Researcher: The target is a BolA family transcriptional regulator from Pseudomonadota: MLEKIKTILTENFNPTHLEVEDDSYRHRNHAGAKEHGGGHYNVIVVSHKFEGLNSLKRHRLVNAALKGDFESNAIHALAIKAHTPDEWSQHNKPLEG

The starting antibody Fv, numbered sequentially along each chain, is: VH: QVQLVQSGAEVKKPGSSVKVSCKASGYTFTYYFIHWVRQAPGQGLEWMGWIAPSSGDTQYNEKFKGRVTITADKSTSTAYMELSSLRSEDTAVYYCARDVKSFDYWGQGTTVTVSS VL: DIQMTQSPSSLSASVGDRVTITCKASQNVGSNLAWYQQKPGKAPKSLISSDGTLQSGVPSRFSGSGSGTDFTLTISSLQPEDFATYFCQQDNSDVSTFGQGTKVEIK

Predicted complex (target, then binder):
């Protein structure tokens, strides 16, 4: 499942940075995971395709790309961080205190 | 069939808090965002914020930041909106709405009356 | 915040009339504008989504046009069930805002 998410997000967003983490073990006792059998995933996707889009629209695009996997319950829960490359470089700047 | 069923009407004193629930059914709760919108008597619609139930991420209208908290319980497919430090101008009907490309399904509304 | 100004704030019309409601944004919102209908005591109902799509079950007499800052909702032949209040909504910025509403009344 983790490789499928990476492939779909790569094809849809041509990301400059992509992290996909299977977090199902931390959530193994969560009622949703037990009932549905689907995994929990954390995603960081950085793409020029998010330029000019607010946070809501970025989340919509990511959810739309993975809609089939939500519908099949292969993904039970998905934590999304969607950034532009400029935003990502600013988030990673060291702070001098 | 998609449904959003909200908790019942509330009468509150100024300075108190209210927590309104929104139970979703007929779709995968974590796939779509929930927005909260209010409408004061005889007034227009005012957007309060949204939650992504999958992650718990939220965004609030600055007007309400500090007084509004939006949460979701994935195990019960229920979103919540809590508004604190209530004032008379918070008297309104509060709606939850599912977001696709617009607010395609709305709850029935919860009337909150704030009176001394 | 992006301010949305609807015109007119109210209008009176007869069944069969062509009705036009405008919505003006204080900033360019692209095509990110939706339209809603609300009847008294009811939740709003989506008519036209922010991609310009007419929502399922909404009659074809409803149409939306415009981009940038100027948008129009048109009802080509007003029906008795169309007497309601209509709202536009922008979702271009992170803080979504609605127009103040246009009440369509029986003449």
């Amino acid at each position: 499942m983790l490789e499928k998410i990476k492939t779909i997000l790569t094809e849809n967003f041509n990301p400059t940075h992509l992290e996909v983490e299977d977090d199902s073990y931390r959530h193994r006792n969560h009622a949703g995971a037990k009932e549905h059998g689907g995994g929990h995933y954390n995603v960081i996707v950085v793409s020029h395709k998010f330029e000019g889009l607010n946070s809501l629209k970025r989340h919509r695009l990511v959810n739309a790309a993975l809609k089939g996997d939500f519908e099949s319950n292969a993904i039970h829960a998905l934590a999304i961080k969607a950034h532009t490359p400029d935003e990502w470089s600013q988030h990673n700047k060291p702070l001098e205190g | 069939q998609v449904q959003l069923v909200q908790s019942g009407a509330e009468v509150k004193k100024p300075g108190s808090s209210v927590k309104v629930s929104c139970k979703a059914s007929g779709y995968t709760f974590t796939y779509y965002f929930i927005h909260w919108v209010r409408q004061a008597p005889g007034q227009g619609l005012e957007w309060m914020g949204w939650i992504a139930p999958s992650s718990g991420d939220t965004q609030y209208n600055e007007k309400f930041k500090g007084r509004v908290t939006i949460t979701a319980d994935k195990s019960t497919s229920t979103a919540y909106m809590e508004l604190s430090s209530l004032r008379s101008e918070d008297t309104a009907v509060y709606y939850c709405a599912r977001d696709v490309k617009s607010f395609d399904y709305w709850g029935q509304g919860t009337t909150v009356t704030v009176s001394s | 915040d992006i301010q949305m100004t609807q015109s007119p704030s109210s209008l009176s019309a007869s069944v069969g009339d062509r009705v036009t409601i405008t919505c003006k944004a204080s900033q360019n919102v692209g095509s990110n504008l939706a339209w809603y209908q609300q009847k008294p005591g009811k939740a709003p109902k989506s008519l036209i989504s922010s991609d310009g799509t007419l929502q399922s079950g909404v009659p074809s007499r409803f149409s939306g046009s415009g981009s940038g800052t100027d948008f129009t909702l048109t009802i080509s032949s007003l029906q008795p069930e169309d007497f309601a209040t209509y709202f536009c909504q922008q979702d271009n910025s992170d803080v979504s805002t609605f127009g103040q509403g246009t009440k369509v009344e029986i003449k």

Where do they meet?

Modeller: All structures and binding outcomes here are computed predictions, not measurements. VH aromatics cover target helix residues L56, H59, K67 and F70. VH D99 and VL D91 pair with the target's basic K57/R60 patch, while VL CDR3 hydrogen-bonds to target N54 and S55.

Researcher: What do VH D57T, VH D99Y and VL S31Y do?

Modeller: VH D57 grazes target H59 and I80, VH D99 forms a salt bridge with target R60, and VL S31 has no stable contact. The mutant ranks lower than the start, with no reliable pose. Losing the salt bridge may contribute.

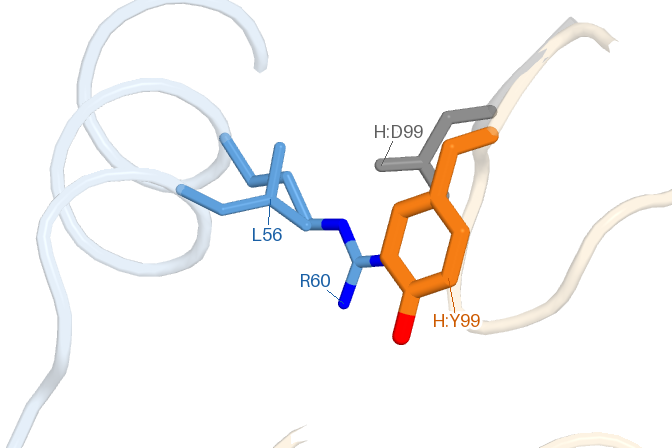
VH D99Y overlaid on the starting pose near target L56 and R60, with the old side chain gray, the new orange and the target blue. Only one of the repeated predictions is pictured each time, with dashes for its possible hydrogen bonds; only those that persist from model to model count as bonds in the text.

Researcher: And VH T58P with VL N92M and D94I?

Modeller: VH T58 has no lasting contact, the VL N92 backbone bonds to target N54, and VL D94 bonds to the target S55 backbone. Predicted binding is reduced, and placement is uncertain. Isoleucine cannot replace aspartate's hydrogen bond, one possible cause.

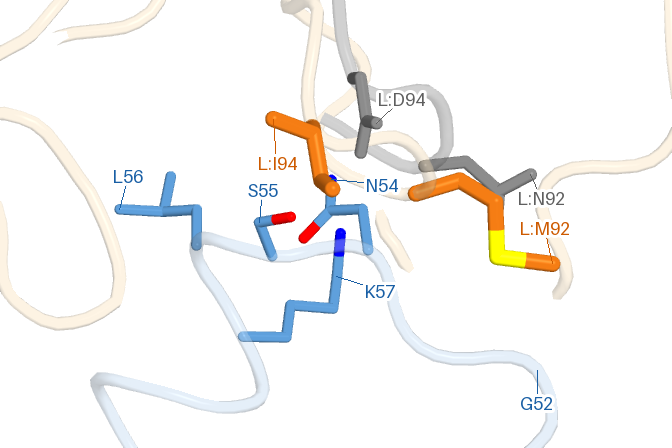
VL D94I and N92M overlaid near target G52 and N54 through K57.

Researcher: What about VL N92K alone?

Modeller: This replaces the same partner of target N54. It comes out ahead in the prediction and becomes the reference, the design subsequent mutants build on. The lysine only brushes target G52 and N54, so its contacts don't explain the gain.

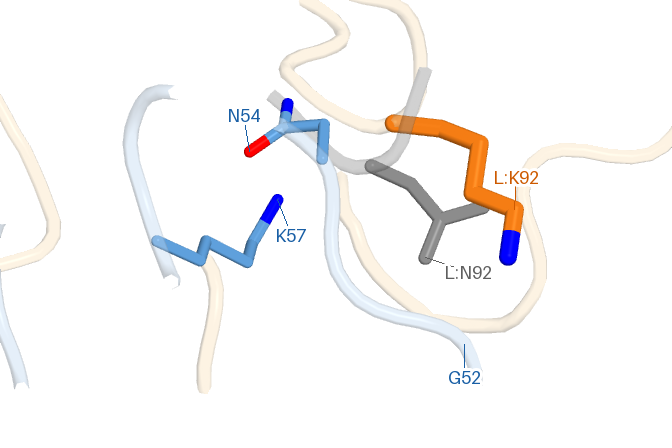
VL N92K beside target G52, N54 and K57.

Researcher: How about VH D57T with VL T53R and D91N?

Modeller: VH D57 now hydrogen-bonds to target H59 and the I80 backbone. VL D91 has backbone bonds to target N54 and K57, plus a K57 salt bridge; VL T53 has no steady partner. The mutant ranks far lower and cannot be placed reliably, perhaps because both aspartates' interactions are disturbed.

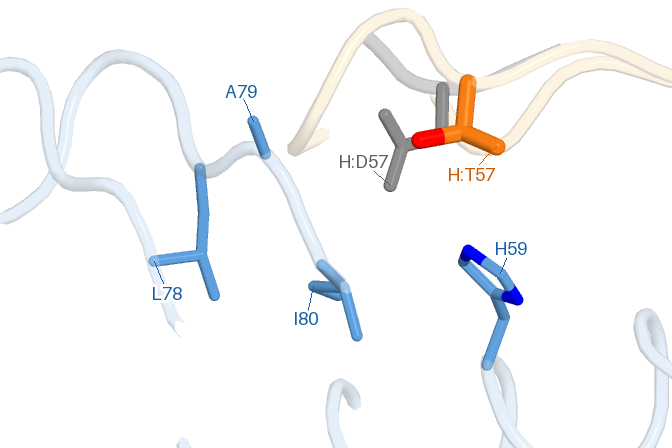
VH D57T overlaid near target H59, L78, A79 and I80.

Researcher: And VH D57E and D99E with VL D94G?

Modeller: These aspartates engage target H59 and I80, R60, and S55, respectively. The combination is predicted to destabilize the complex greatly, leaving no dependable pose. Glutamate keeps the charge, so its extra length, or glycine's missing side chain, may be responsible.

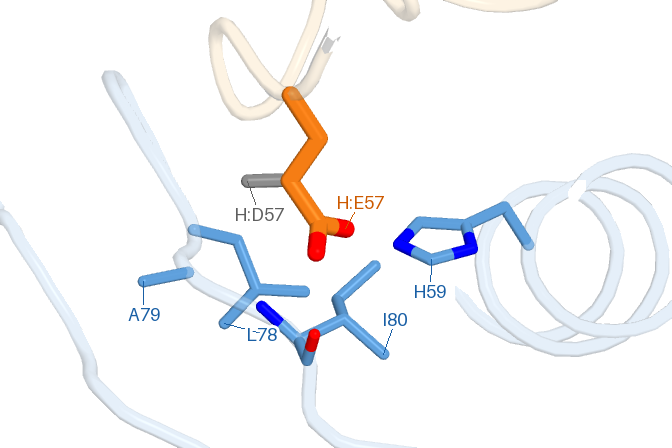
VH D57E overlaid near target H59 and L78 through I80.

Researcher: What if VH D57T accompanies VL T53I and D91M?

Modeller: Again the aspartates hold target H59, I80, N54 and K57, while VL T53 is unengaged. This falls far behind in the prediction, its pose unresolved. Methionine cannot form a salt bridge, which may matter.

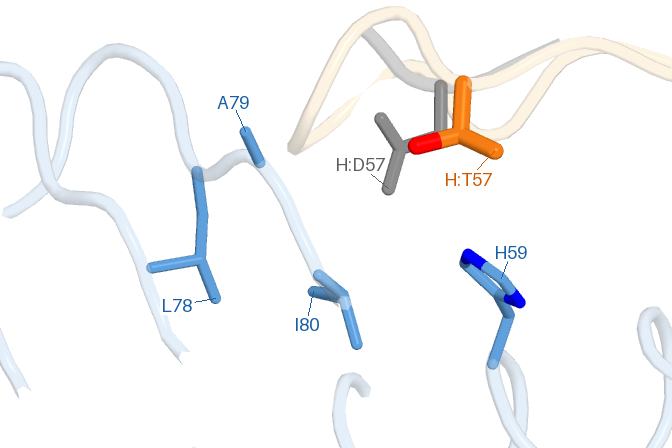
VH D57T superimposed beside target H59 and L78 through I80.

Researcher: And VH S54L and D57L with VL D91Y?

Modeller: Besides those two aspartates, this replaces VH S54, which bonds to target N63 and rests against F70. Predicted binding drops sharply, with no clear pose. Bulky replacements at three polar contacts plausibly cost hydrogen bonds.

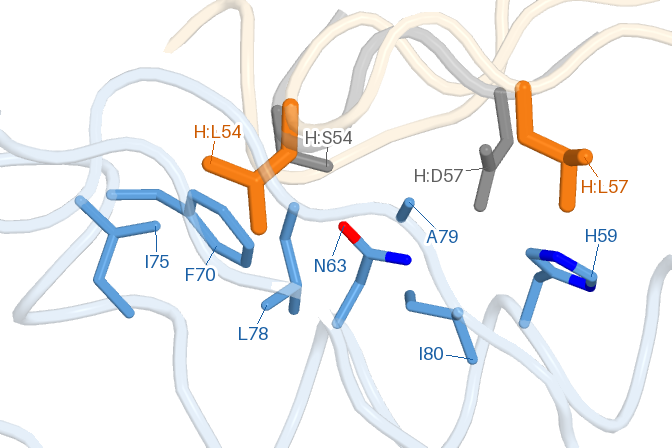
VH S54L and D57L overlaid near target H59, N63, F70 and I80.

Researcher: What about VH D57T with VL D91S and V95P?

Modeller: The same aspartates change, along with VL V95, which lacks a steady contact. The mutant ranks far lower, without a trustworthy pose. Branched threonine may fit poorly, or proline may distort the loop; neither is isolated.

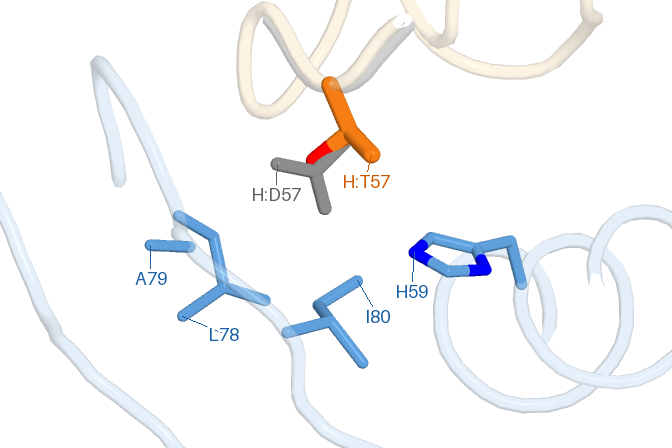
VH D57T on the reference pose near target H59 and L78 through I80.

Researcher: How do VH V100L and K101Q with VL N32D fare?

Modeller: VH V100 has no stable contact, VH K101 skims target R60, and VL N32 hydrogen-bonds to target K57. Predicted binding is improved, making this the reference. VL D32 forms a salt bridge with target K57, the VH L100 backbone bonds to target R60, and VH Q101 is unengaged. VH Y31 moves from target E71 to N63 and F70. Adding an acid and removing a lysine probably suits the basic patch, though the credit cannot be divided.

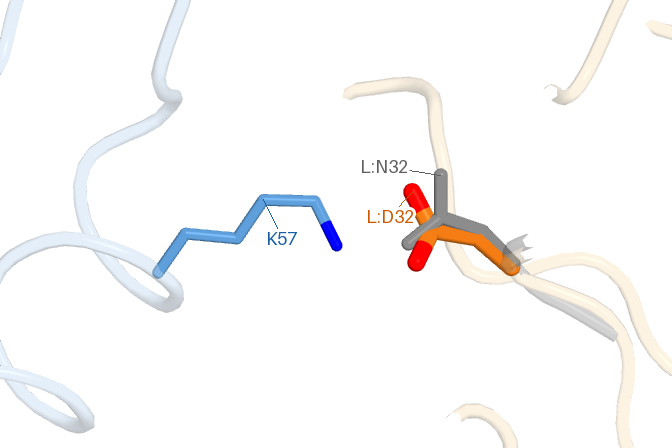
VL N32D beside target K57, with the old residue overlaid.

Researcher: And VH S54L and L100Q with VL D91F?

Modeller: Here VH S54 bonds to the target L78 backbone and VH L100 to target R60, while VL D91 engages target K57 and R60. The mutant comes out behind in the prediction. VH L54 lies against target N63, K67 and F70, VH Q100 disengages, and the VL F91 backbone bonds to target N54. The new packing apparently fails to repay the lost polar bonds and VH Y31's lost contacts with target N63 and F70.

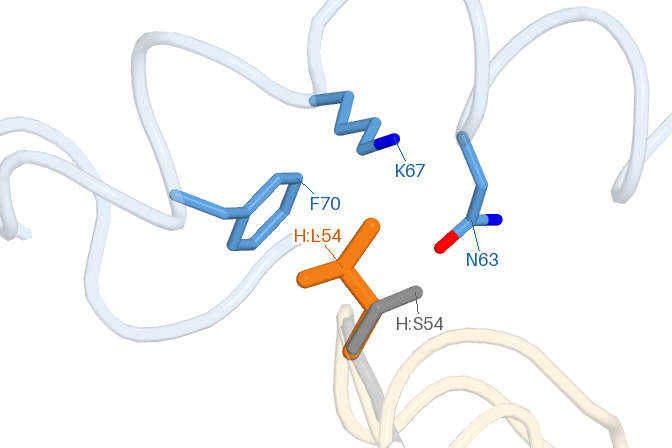
VH S54L among target N63, K67 and F70, with the old residue overlaid.

Researcher: What does VH D57N do alone?

Modeller: The aspartate touches and hydrogen-bonds to target H59. Predicted binding is essentially unchanged, so the reference stays. Asparagine keeps the bond, suggesting the charge is dispensable.

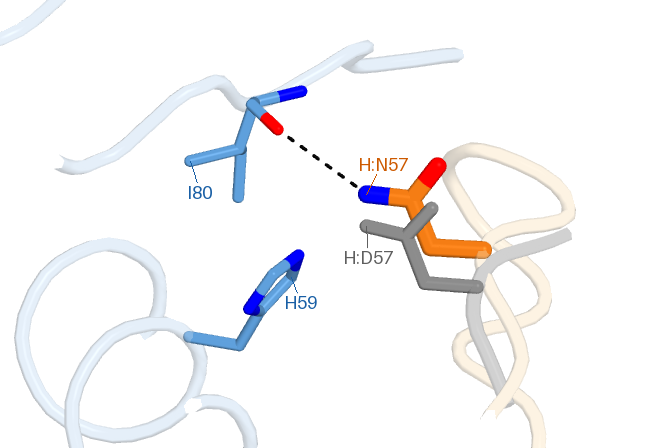
VH D57N beside target H59 and I80.

Researcher: And VL S93L?

Modeller: The serine's backbone bonds to target N54. The mutant ranks about level and is not kept. Leucine makes the same bond, presumably because it needs no particular side chain.

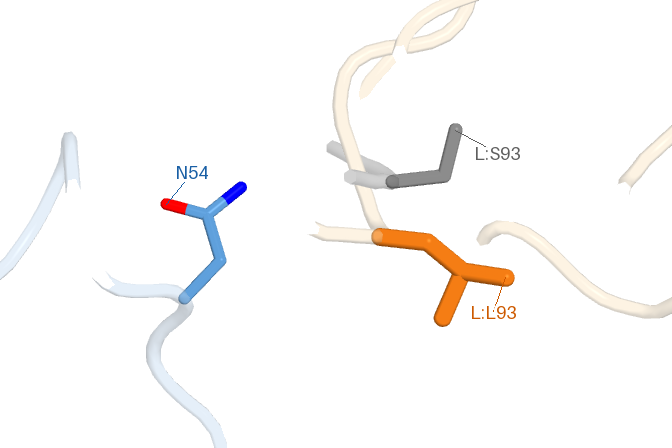
VL S93L beside target N54.

Researcher: What about VH D57N and L100V with VL D91S?

Modeller: VH D57 holds target H59, VH L100 target R60, and VL D91 target K57 and R60. This ranks higher and becomes the reference. The pose shifts: VH N57 bonds to the target backbone at L78 and I80, VH V100 has no steady contact, and the VL S91 backbone bonds to target N54. VH H35 regains target L56, and VH Y31 returns to target E71. An amide can both donate and accept backbone hydrogen bonds, but since VH D57N alone is neutral, the gain probably involves the accompanying mutations.

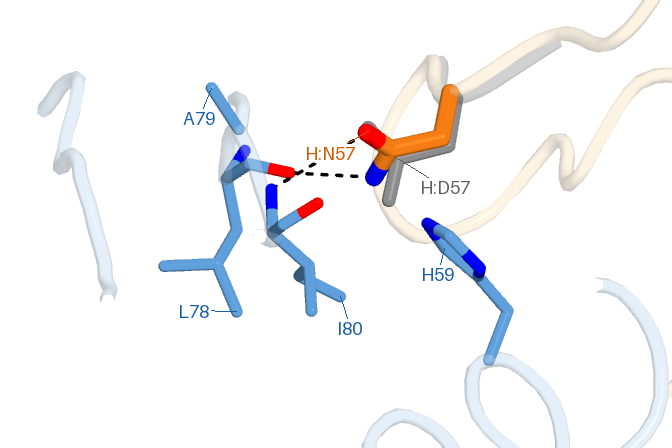
VH D57N near target H59 and L78 through I80, with the old residue overlaid.

Researcher: And VH F33H, W50I and A52Q?

Modeller: VH F33 covers target L56, H59, R60 and N63, VH W50 shares the first two, and VH A52 grazes target N63. Predicted binding is greatly reduced, with no convincing pose. Losing broad aromatic packing is a likely cause, though glutamine could also crowd the site.

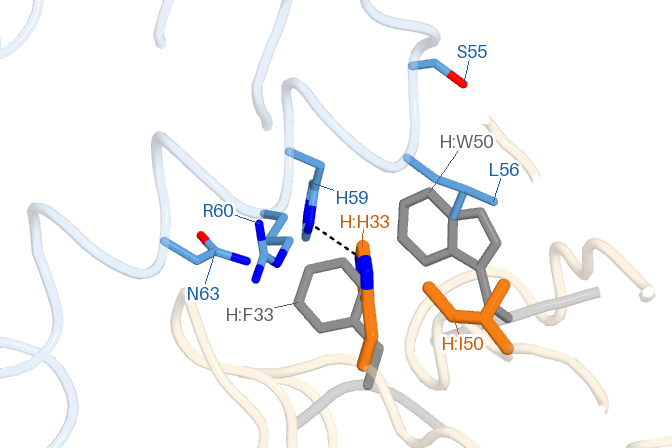
VH F33H and W50I with target S55, L56, H59, R60 and N63.

Researcher: How about VH F33L with VL D32N and S91G?

Modeller: VH F33 covers that helix, VL D32 pairs with target K57, and VL S91 bonds to target N54. The changes are predicted to destabilize the complex severely, and placement is uncertain. A lost ring, a lost charge and a looser loop could each contribute.

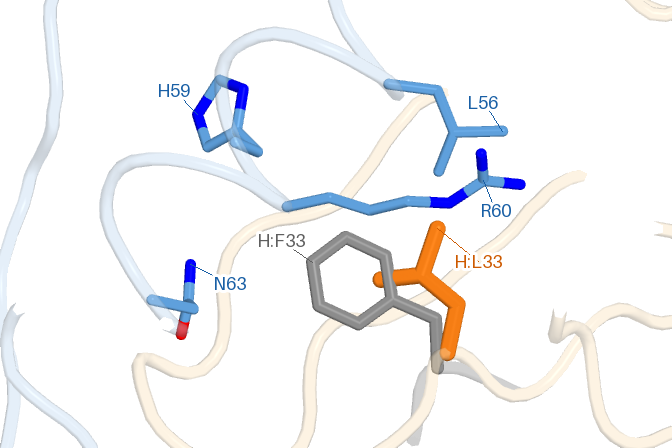
VH F33L overlaid near target L56, H59, R60 and N63.

Researcher: And VH H35Y and Q59S with VL K92Q?

Modeller: VH H35 rests on target L56, VH Q59 brushes target S55 and L56, and the VL K92 backbone bonds to target N54. The mutant ranks far lower. Tyrosine might crowd target L56, but without a reliable pose that is conjecture.

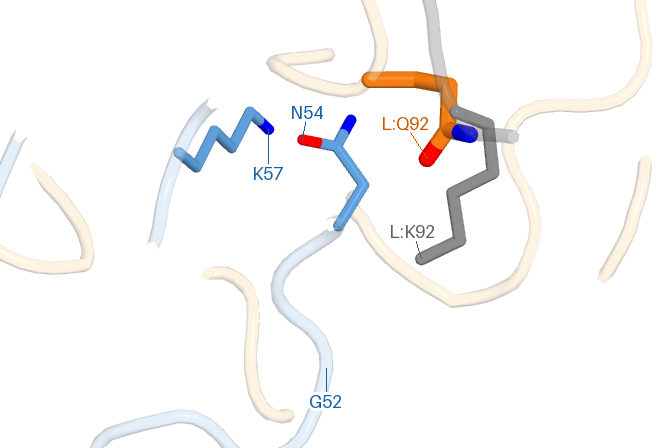
VL K92Q with target G52, N54 and K57.

Researcher: What about VH Q101L with VL S91D and K92Y?

Modeller: VH Q101 skims target R60, and both VL residues bond through their backbones to target N54. This comes out far behind in the prediction. In a different pose, VH L101 meets target N63, A64 and K67, VL D91 pairs with target R60, and the VL Y92 backbone bonds to target K57. These contacts seemingly cannot compensate for leaving the earlier arrangement.

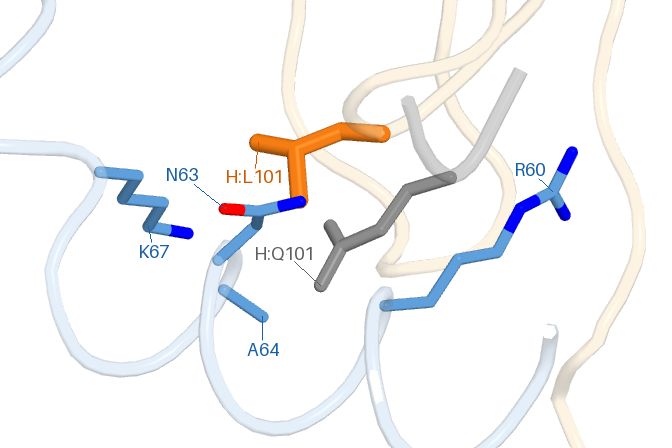
VH Q101L near target R60, N63, A64 and K67, with the old residue overlaid.

Researcher: Which design ranks highest overall?

Modeller: The one carrying VH D57N and K101Q with VL N32D, D91S and N92K: VH: QVQLVQSGAEVKKPGSSVKVSCKASGYTFTYYFIHWVRQAPGQGLEWMGWIAPSSGNTQYNEKFKGRVTITADKSTSTAYMELSSLRSEDTAVYYCARDVQSFDYWGQGTTVTVSS VL: DIQMTQSPSSLSASVGDRVTITCKASQNVGSDLAWYQQKPGKAPKSLISSDGTLQSGVPSRFSGSGSGTDFTLTISSLQPEDFATYFCQQSKSDVSTFGQGTKVEIK

It ranks far above the start, with moderate confidence in its predicted interface.

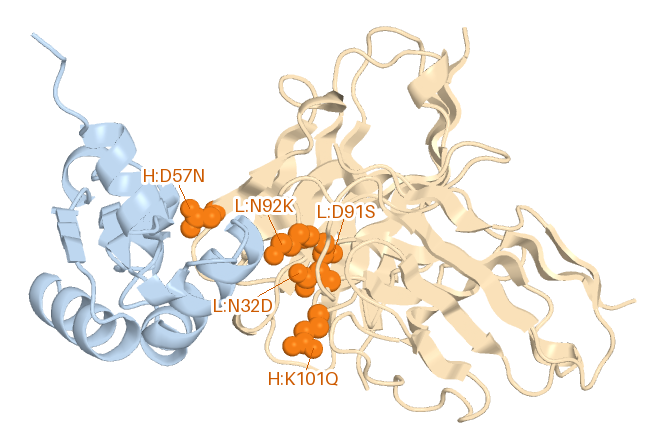
The final complex, with the target pale blue, the binder pale orange and side chains differing from the start as orange spheres.

Researcher: What does this target want from a binder?

Modeller: The predictions favor aromatics at VH 33 and 50 over target L56 and H59, and aspartates at VH 99 and VL 32 facing target R60 and K57. They favor small polar residues at VH 54, 55 and 57 near target N63 and the L78 to I80 strand. VL 91 to 93 offer backbone bonds to target N54, with leucine tolerated at VL 93, while VL D94 holds target S55.

They disfavor combinations that shrink those aromatics, replace those aspartates, put threonine at VH 57 or add bulk at VL 91. These cautions come from grouped mutations, so each individual cost remains uncertain.